The starting design is an 87-residue helical minibinder set against a mostly helical patch of a bacterial hydrogenase maturation protease.

Target: MSPPTPTLVIGIGHEWRGDDAAALLVARHLREQDCPQVLVREMSGNAADLLNTWQEAAAVMVVDAIHGPAAPGTIYRFDAQSEPLPADLFPACSTHAWGVAEAVALGRILQCLPPTLIIYGIVGQNFGLGTGLSPPVAPAIPEVAQRILKEIEYLKR

Starting design: QRSLDEEERRRRLRARIVRLIEALARSDRDEDEGEEEREEEEEERRESNERLADILMEVMARNPKIEEKVFSLIERQAERRRRAAAQ

A model of the two together, with the target as the first chain:
């Protein structure tokens, strides 16, 4: 008998760039829950690193701060296996150009995506150095963490 | 600084990877055949495929399993072309 494989949760962001820290805070919120079915990573979101990190995982949840048309704090959910990510909604939100959308696009083309890959996007307001987390974004952090835990329960069957 | 032979091999490999990405991405678009594509959309897709090739080159340098998969896919496409040409 083998133990169930944990779900890999990746928080993508940069700690000191305002709302770009939001997904890192989601990851830390989950780590504080000390759930054995959850393995948490914090990453800057480079596409090559993402492809390498999720290569052997069965279930992956990615959290990323995004620019979008919706109000700050709005949460999007995408199932990367069933649909391509809308690249115009996932611009690189850091100093590096190549991120989640490129990793997903390439993984689909090479047929090397994890069997379950869910992307949660949190619409940010301010990404400036040293600005801290925006008030409308703060409530999204525990909310996304809760959605991820529920998602993981669904994956068990 | 790297030798000129090494740079040329890398350039040739990148070109093969761009063609691979284009071929595999075209298979994904089969549901859209019959619709005319604008020149701007074609250019954007070409630029996107070139960006993806650069990412893939970086991944291959750091991940032998992905490198092996990419070379296998390249070889499979070359074999398909040889078989089609022999018919």
């Amino acid at each position: 008998m083998s133990p169930p494989t944990p779900t890999l949760v990746i928080g993508i962001g940069h700690e000191w760039r305002g709302d770009d820290a939001a997904a890192l805070l989601v990851a830390r919120h989950l780590r504080e829950q000390d759930c054995p079915q959850v393995l948490v990573r914090e990453m800057s979101g480079n596409a090559a690193d993402l492809l390498n990190t999720w290569q052997e995982a069965a279930a992956v949840m990615v959290v990323d701060a995004i620019h979008g048309p919706a109000a700050p704090g709005t949460i999007y959910r995408f199932d990367a296996q069933s649909e391509p990510l809308p690249a115009d909604l996932f611009p690189a939100c850091s100093t590096h150009a190549w991120g989640v959308a490129e990793a997903v696009a390439l993984g689909r083309i090479l047929q090397c995506l994890p069997p379950t890959l869910i992307i949660y996007g949190i619409v940010g307001q301010n990404f400036g150095l040293g600005t801290g987390l925006s008030p409308p974004v703060a409530p999204a952090i525990p909310e996304v963490a809760q959605r991820i835990l529920k998602e993981i329960e669904y994956l068990k069957r | 600084q790297r030798s000129l032979d090494e740079e040329e091999r890398r350039r040739r490999l990148r070109a093969r990877i761009v063609r691979l990405i284009e071929a595999l991405a075209r298979s994904d678009r089969d549901e859209d055949e019959g619709e005319e594509e604008r020149e701007e959309e074609e250019e954007e897709r070409r630029e996107s495929n070139e960006r993806l090739a650069d990412i893939l080159m970086e991944v291959m340098a750091r991940n032998p399993k992905i490198e092996e998969k990419v070379f296998s896919l390249i070889e499979r496409q070359a074999e398909r072309r040889r078989r089609a040409a022999a018919q």

The binder's helix 2 lies across target A47, A48, L51, W98, E102, A105 and L106, while helix 1 reaches I109 and helix 3 reaches L110. All structures and binding effects here are computed and would need experiments to confirm them. Each trial mutates the best design so far, called the parent sequence.

What does L52->E + V59->A + R62->Y do? All lie on binder helix 2: L52 packs against target E102, A105 and L106, V59 meets A48 and L51, and R62 grazes N46, A48 and N52.

Prediction: a large loss, with no reliable binding mode. A carboxylate beside target E102 and L106 is probably unwelcome, though the mutations are not separated.

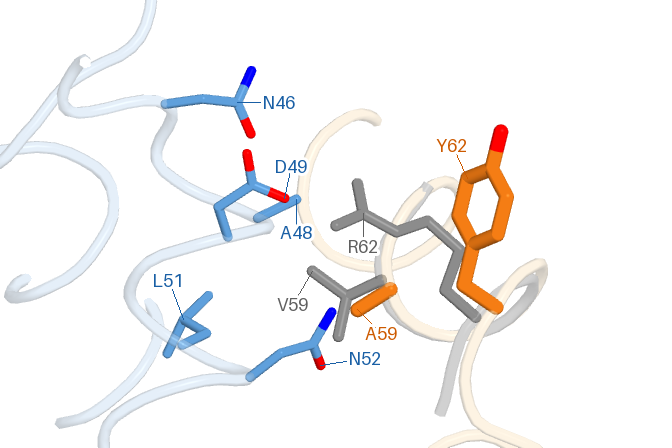
V59->A and R62->Y on the parent pose near target A48, L51 and N52, with old side chains gray, new ones orange and target residues blue. The close-ups each come from a single predicted structure, whose polar contacts are dashed; the text follows the consensus of the predictions, so the two can differ.

How does I55->V fare, where the helix 2 isoleucine rests on target A47, E102 and L106?

Prediction: a loss. Valine keeps A47 and L106 and trades E102 for A48 and W98. It may fill the space less well among these neighbours.

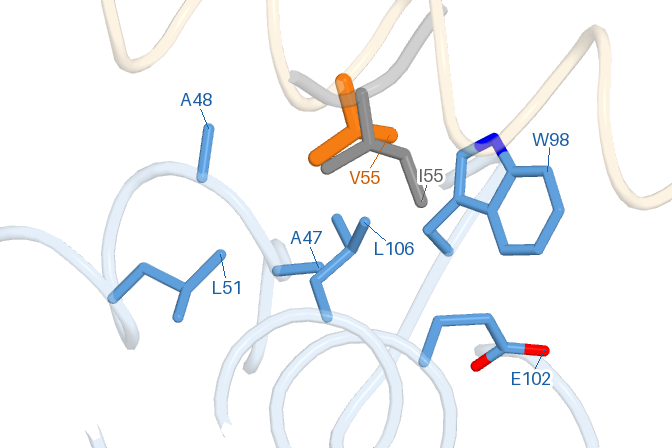
I55->V among target A47, A48, W98, E102 and L106.

What about L52->M + K65->Q? Binder L52 sits on target E102, A105 and L106, and K65 in helix 3 only brushes E56.

Prediction: the loss is large, and the binder finds no dependable placement. Flexible methionine may fit worse than leucine, or the lysine's charge may be missed.

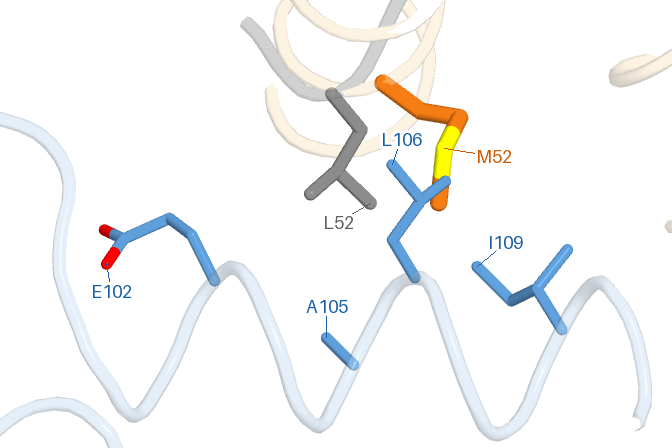
L52->M on the parent pose, beside target E102, A105 and L106.

Does K65->F change much, given that lysine's faint contact with target E56?

Prediction: a loss. Phenylalanine packs against target Q55, but that apparently cannot replace a positive charge near acidic E56.

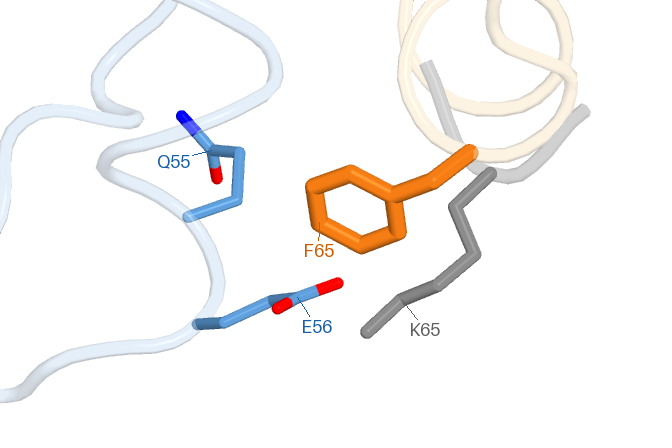
K65->F beside target Q55 and E56.

What follows from K69->V? This helix 3 lysine leans on target L110 and hydrogen-bonds to the backbone of L110 and Q111.

Prediction: a large loss, leaving the pose uncertain. Valine is short and nonpolar, so it probably cannot serve this polar edge where a target helix ends.

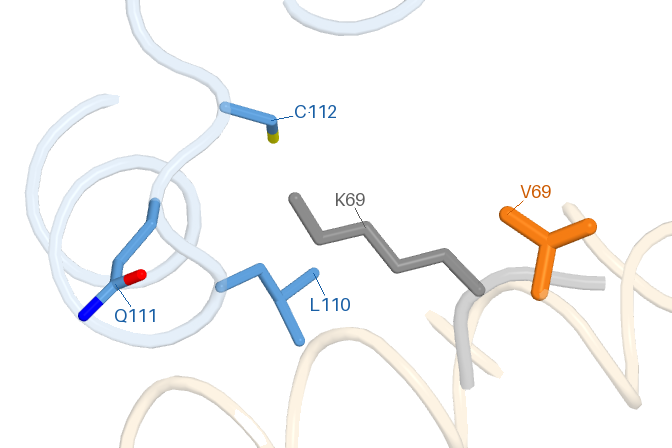
K69->V on the parent pose, near target L110, Q111 and C112.

How about V59->A + I66->F? Binder V59 touches target A48 and L51, while I66 in helix 3 hardly reaches N52 and Q55.

Prediction: a gain, and this becomes the parent sequence. A59 keeps A48 and forms a backbone hydrogen bond to N52, and F66 packs against Q55 and C112. On binder helix 1, I21 now meets L106 and A25 meets I109. A smaller residue paired with a larger one may let the binder settle closer, though neither earns the credit alone.

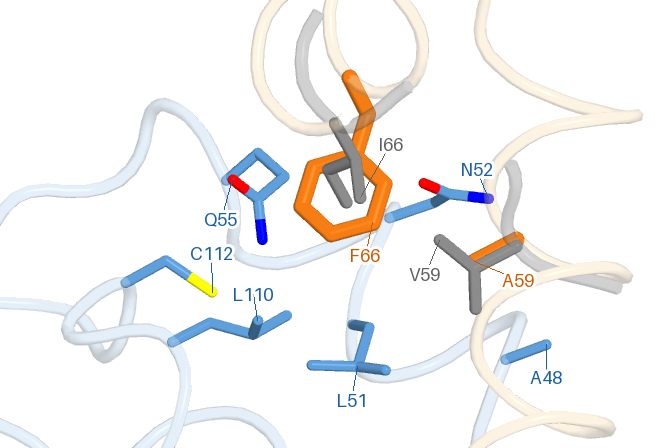
V59->A and I66->F with target A48, N52, Q55 and C112.

What comes of E58->D + R62->H + N63->L? On helix 2, E58 lies against target A48 and R62 now forms a salt bridge with D49. In the following loop, N63 hydrogen-bonds to N52.

Prediction: a large loss, with no trustworthy pose. Aspartate is shorter, histidine is mostly neutral and leucine's side chain cannot hydrogen-bond, so any of them could contribute.

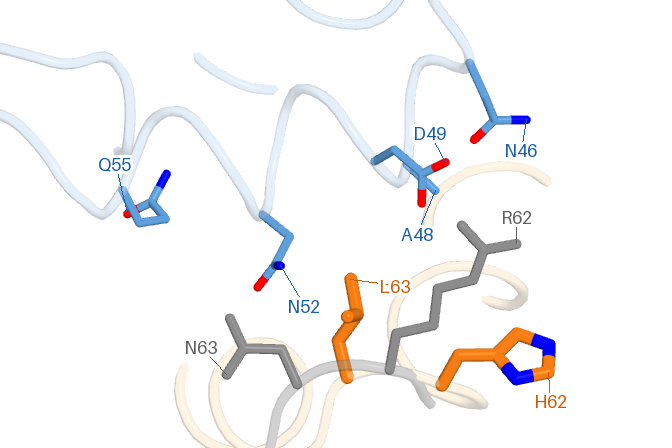
N63->L and R62->H near target D49, N52 and Q55.

And K69->F, now that this lysine hydrogen-bonds to target Q55?

Prediction: the binder has no settled pose, a large loss. Together with the valine result, this suggests that the position prefers a flexible, positive side chain to a hydrophobic one.

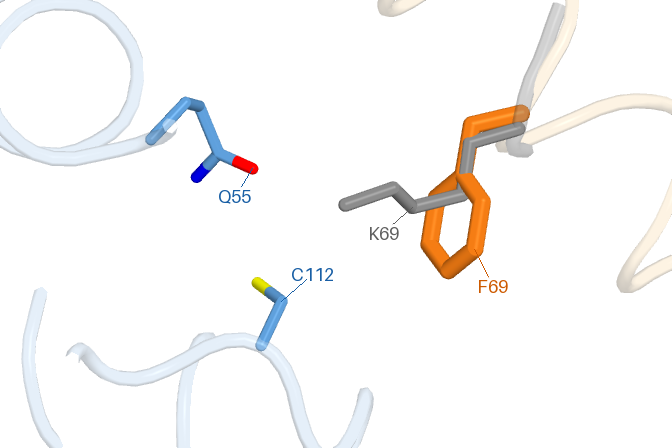
K69->F on the parent pose, near target Q55 and C112.

Where does R62->M + F66->V + K69->D lead? Binder R62 pairs with target D49, F66 covers Q55 and C112, and K69 bonds to Q55.

Prediction: a loss, in a different pose. M62 has no stable partner, V66 moves to L110 and D69 to I109. The missing salt bridge, the lost ring and the reversed charge are all plausible causes.

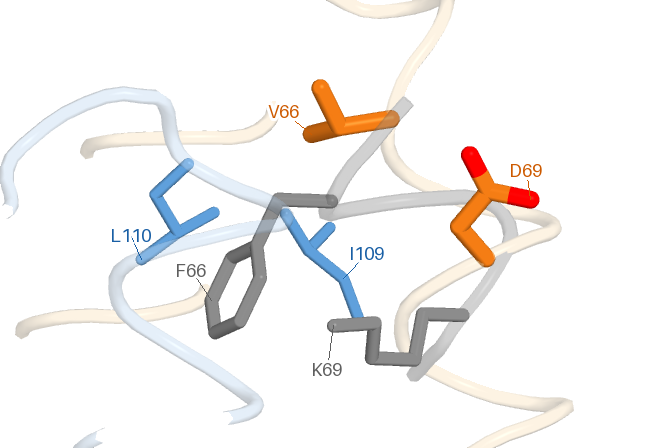
F66->V and K69->D near target I109 and L110, with the parent laid onto the variant's pose.

What is the effect of R51->V + I55->F + F66->L? On helix 2, R51 lies against target W98, and I55 nestles among A47, A48, W98, E102 and L106. F66 contacts Q55 and C112.

Prediction: a large loss, without a credible binding mode. A ring at 55 may crowd the centre of the interface, while the other mutations shrink side chains that touch the target.

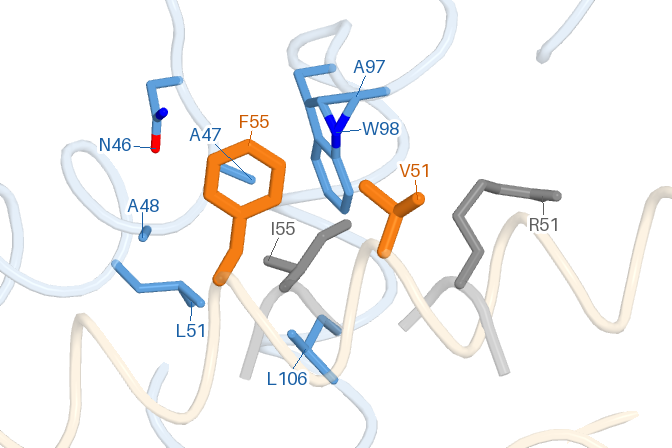
I55->F and R51->V near target A47, W98 and L106.

How does I21->L + L52->M + N63->R turn out? Binder I21 touches target L106, L52 touches E102 and L106, and N63 bonds to N52.

Prediction: the binder shifts, with a large loss. L21 now meets W98, M52 lies on A47, A48, L51 and L106, and R63 hydrogen-bonds to Q111. Methionine at 52 again accompanies a loss, but it is never tested alone.

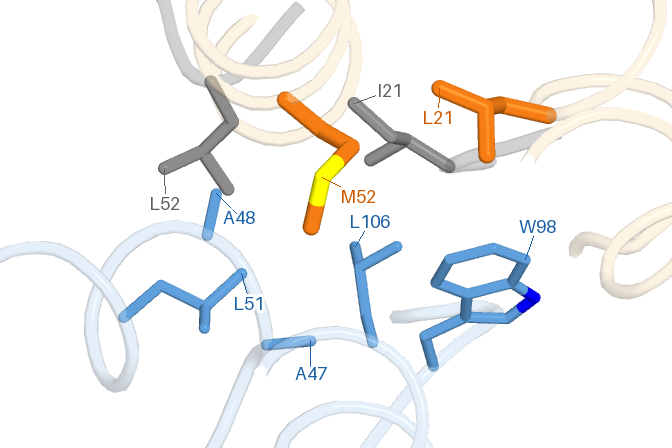
L52->M and I21->L near target A47, L51, W98 and L106, with the parent laid onto the variant's pose.

Does R11->A matter, at a helix 1 position with no lasting target contact?

Prediction: essentially no change, so the parent sequence stays. A11 is also clear of the target, which probably explains the result, although binder L24 picks up target L110.

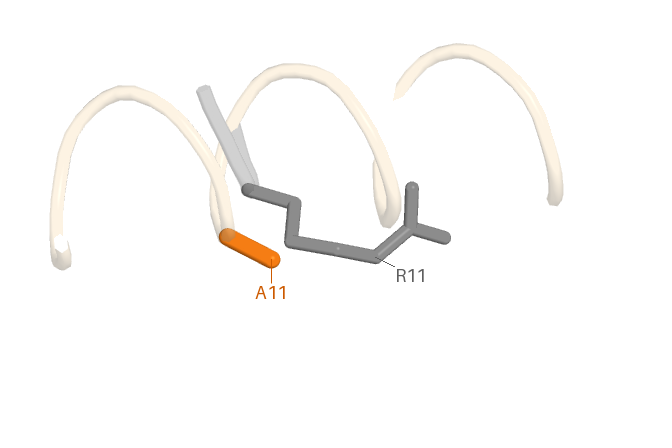
R11->A, with no target residue close enough to draw.

What of D28->Q, another helix 1 position without a stable partner on the target?

Prediction: a gain, which is carried forward. Q28 packs against target I109 and hydrogen-bonds to the backbone of R108 and I109. Binder I21 also gains I109, and L24 gains L110. Glutamine is longer and can donate hydrogen bonds, so it likely suits backbone carbonyls near a helix end, which aspartate would repel.

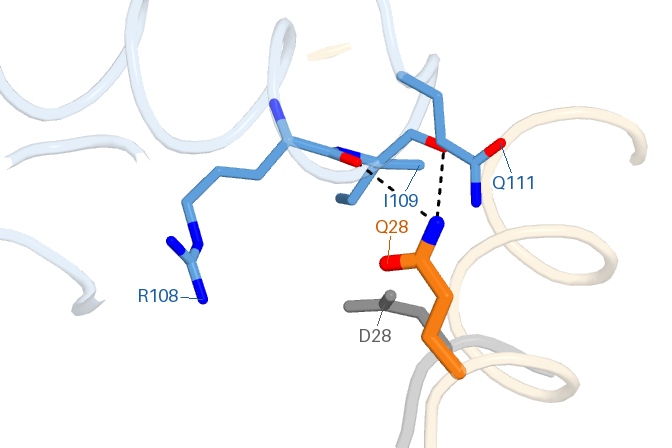
D28->Q beside target R108, I109 and Q111.

What happens with I55->V + L56->A + R80->E? Binder I55 contacts target A47, A48, W98, E102 and L106. Its neighbour L56 rests on L106 and L110, and R80 in helix 3 has no steady contact.

Prediction: a gain, giving a new parent sequence. V55 keeps A47, W98 and L106, A56 just skims L106, and E80 stays free. Binder L52 adds A105, N63 bonds to Q55, and F66 exchanges C112 for L110, while the Q28 bond to R108 and the K69 bond to Q55 disappear. Since I55->V alone was a loss in the starting design, its effect seems to depend on context. Trimming here may let the helices reseat, but the contacts do not single out a cause.

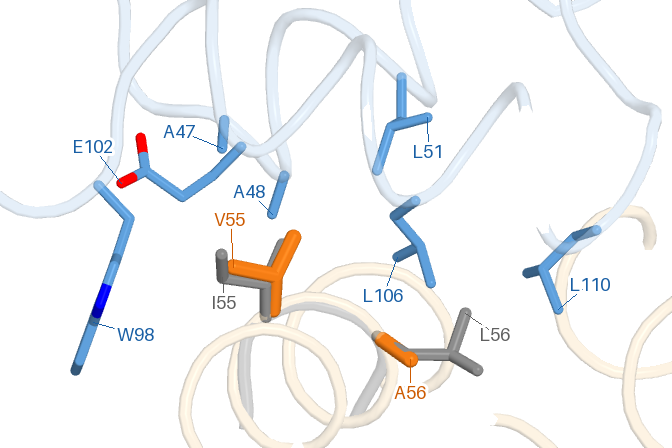
I55->V and L56->A near target A47, W98, L106 and L110.

What does E31->L bring, in a binder loop that does not hold on to the target?

Prediction: no real difference, and it is not kept. Leucine finds no partner either.

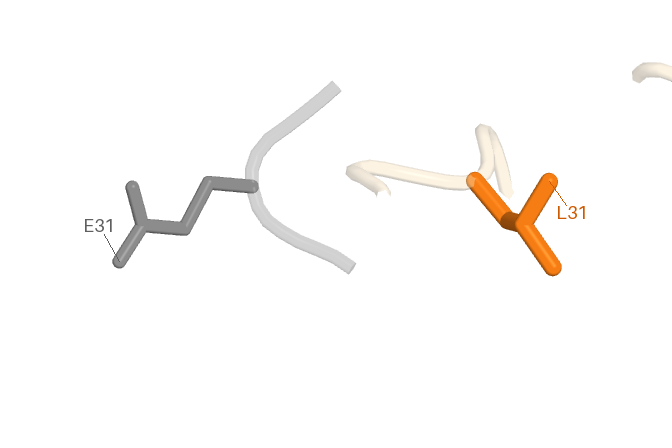
E31->L with the parent laid onto the variant's pose and no target residue close enough to draw.

How does R2->F + E75->A + A85->G compare? Binder R2 in helix 1, and E75 and A85 in helix 3, all lack regular target contacts.

Prediction: about level with the parent sequence, which is retained. The replacements stay off the interface too.

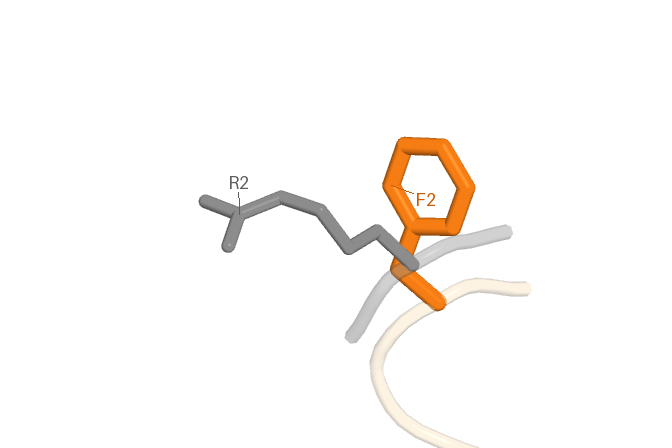
R2->F, with no target residue close enough to draw.

The best design carries D28->Q + I55->V + L56->A + V59->A + I66->F + R80->E. It shows a large predicted gain over the start, with a confidently modelled interface.

Final design: QRSLDEEERRRRLRARIVRLIEALARSQRDEDEGEEEREEEEEERRESNERLADVAMEAMARNPKFEEKVFSLIERQAEERRRAAAQ

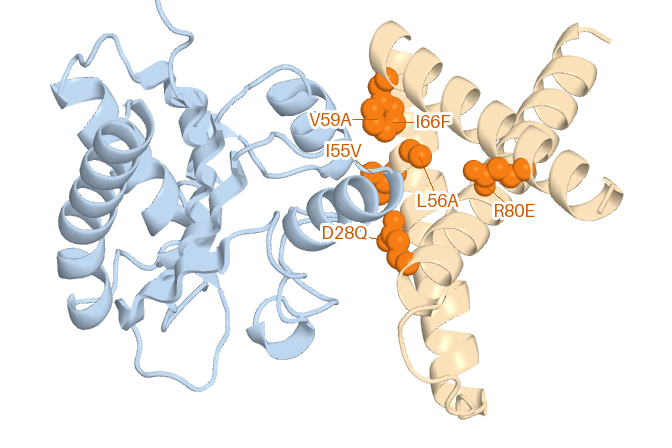
The final complex, with the target pale blue, the binder pale orange and side chains that differ from the start as orange spheres.

For this target, the predictions favor hydrophobic cover over L106, I109 and L110, supplied by binder I21, L24, A25, L52 and L73. Along helix 2 they favor leucine at 52 and compact residues at 55, 56 and 59, with the small ones at 56 and 59 introduced only in combinations. An aromatic ring at 66 accompanies them, lying against target Q55 and L110.

Around that core, the predictions favor matched polar groups. Binder Q28 bonds to the target's I109 backbone and N63 to N52 and Q55, while R51, R62 and K65 pair with target E102, D49 and E56. Lysine is preferred at 69, even though it ends up simply packing against C112.

The clearest things to avoid are valine or phenylalanine at 69 and phenylalanine at 65. Glutamate or methionine at 52, phenylalanine at 55, and replacements for R62 or N63 are also suspect, though each was tried only alongside other mutations. Changes at binder positions 2, 11, 31, 75 and 85 make little predicted difference.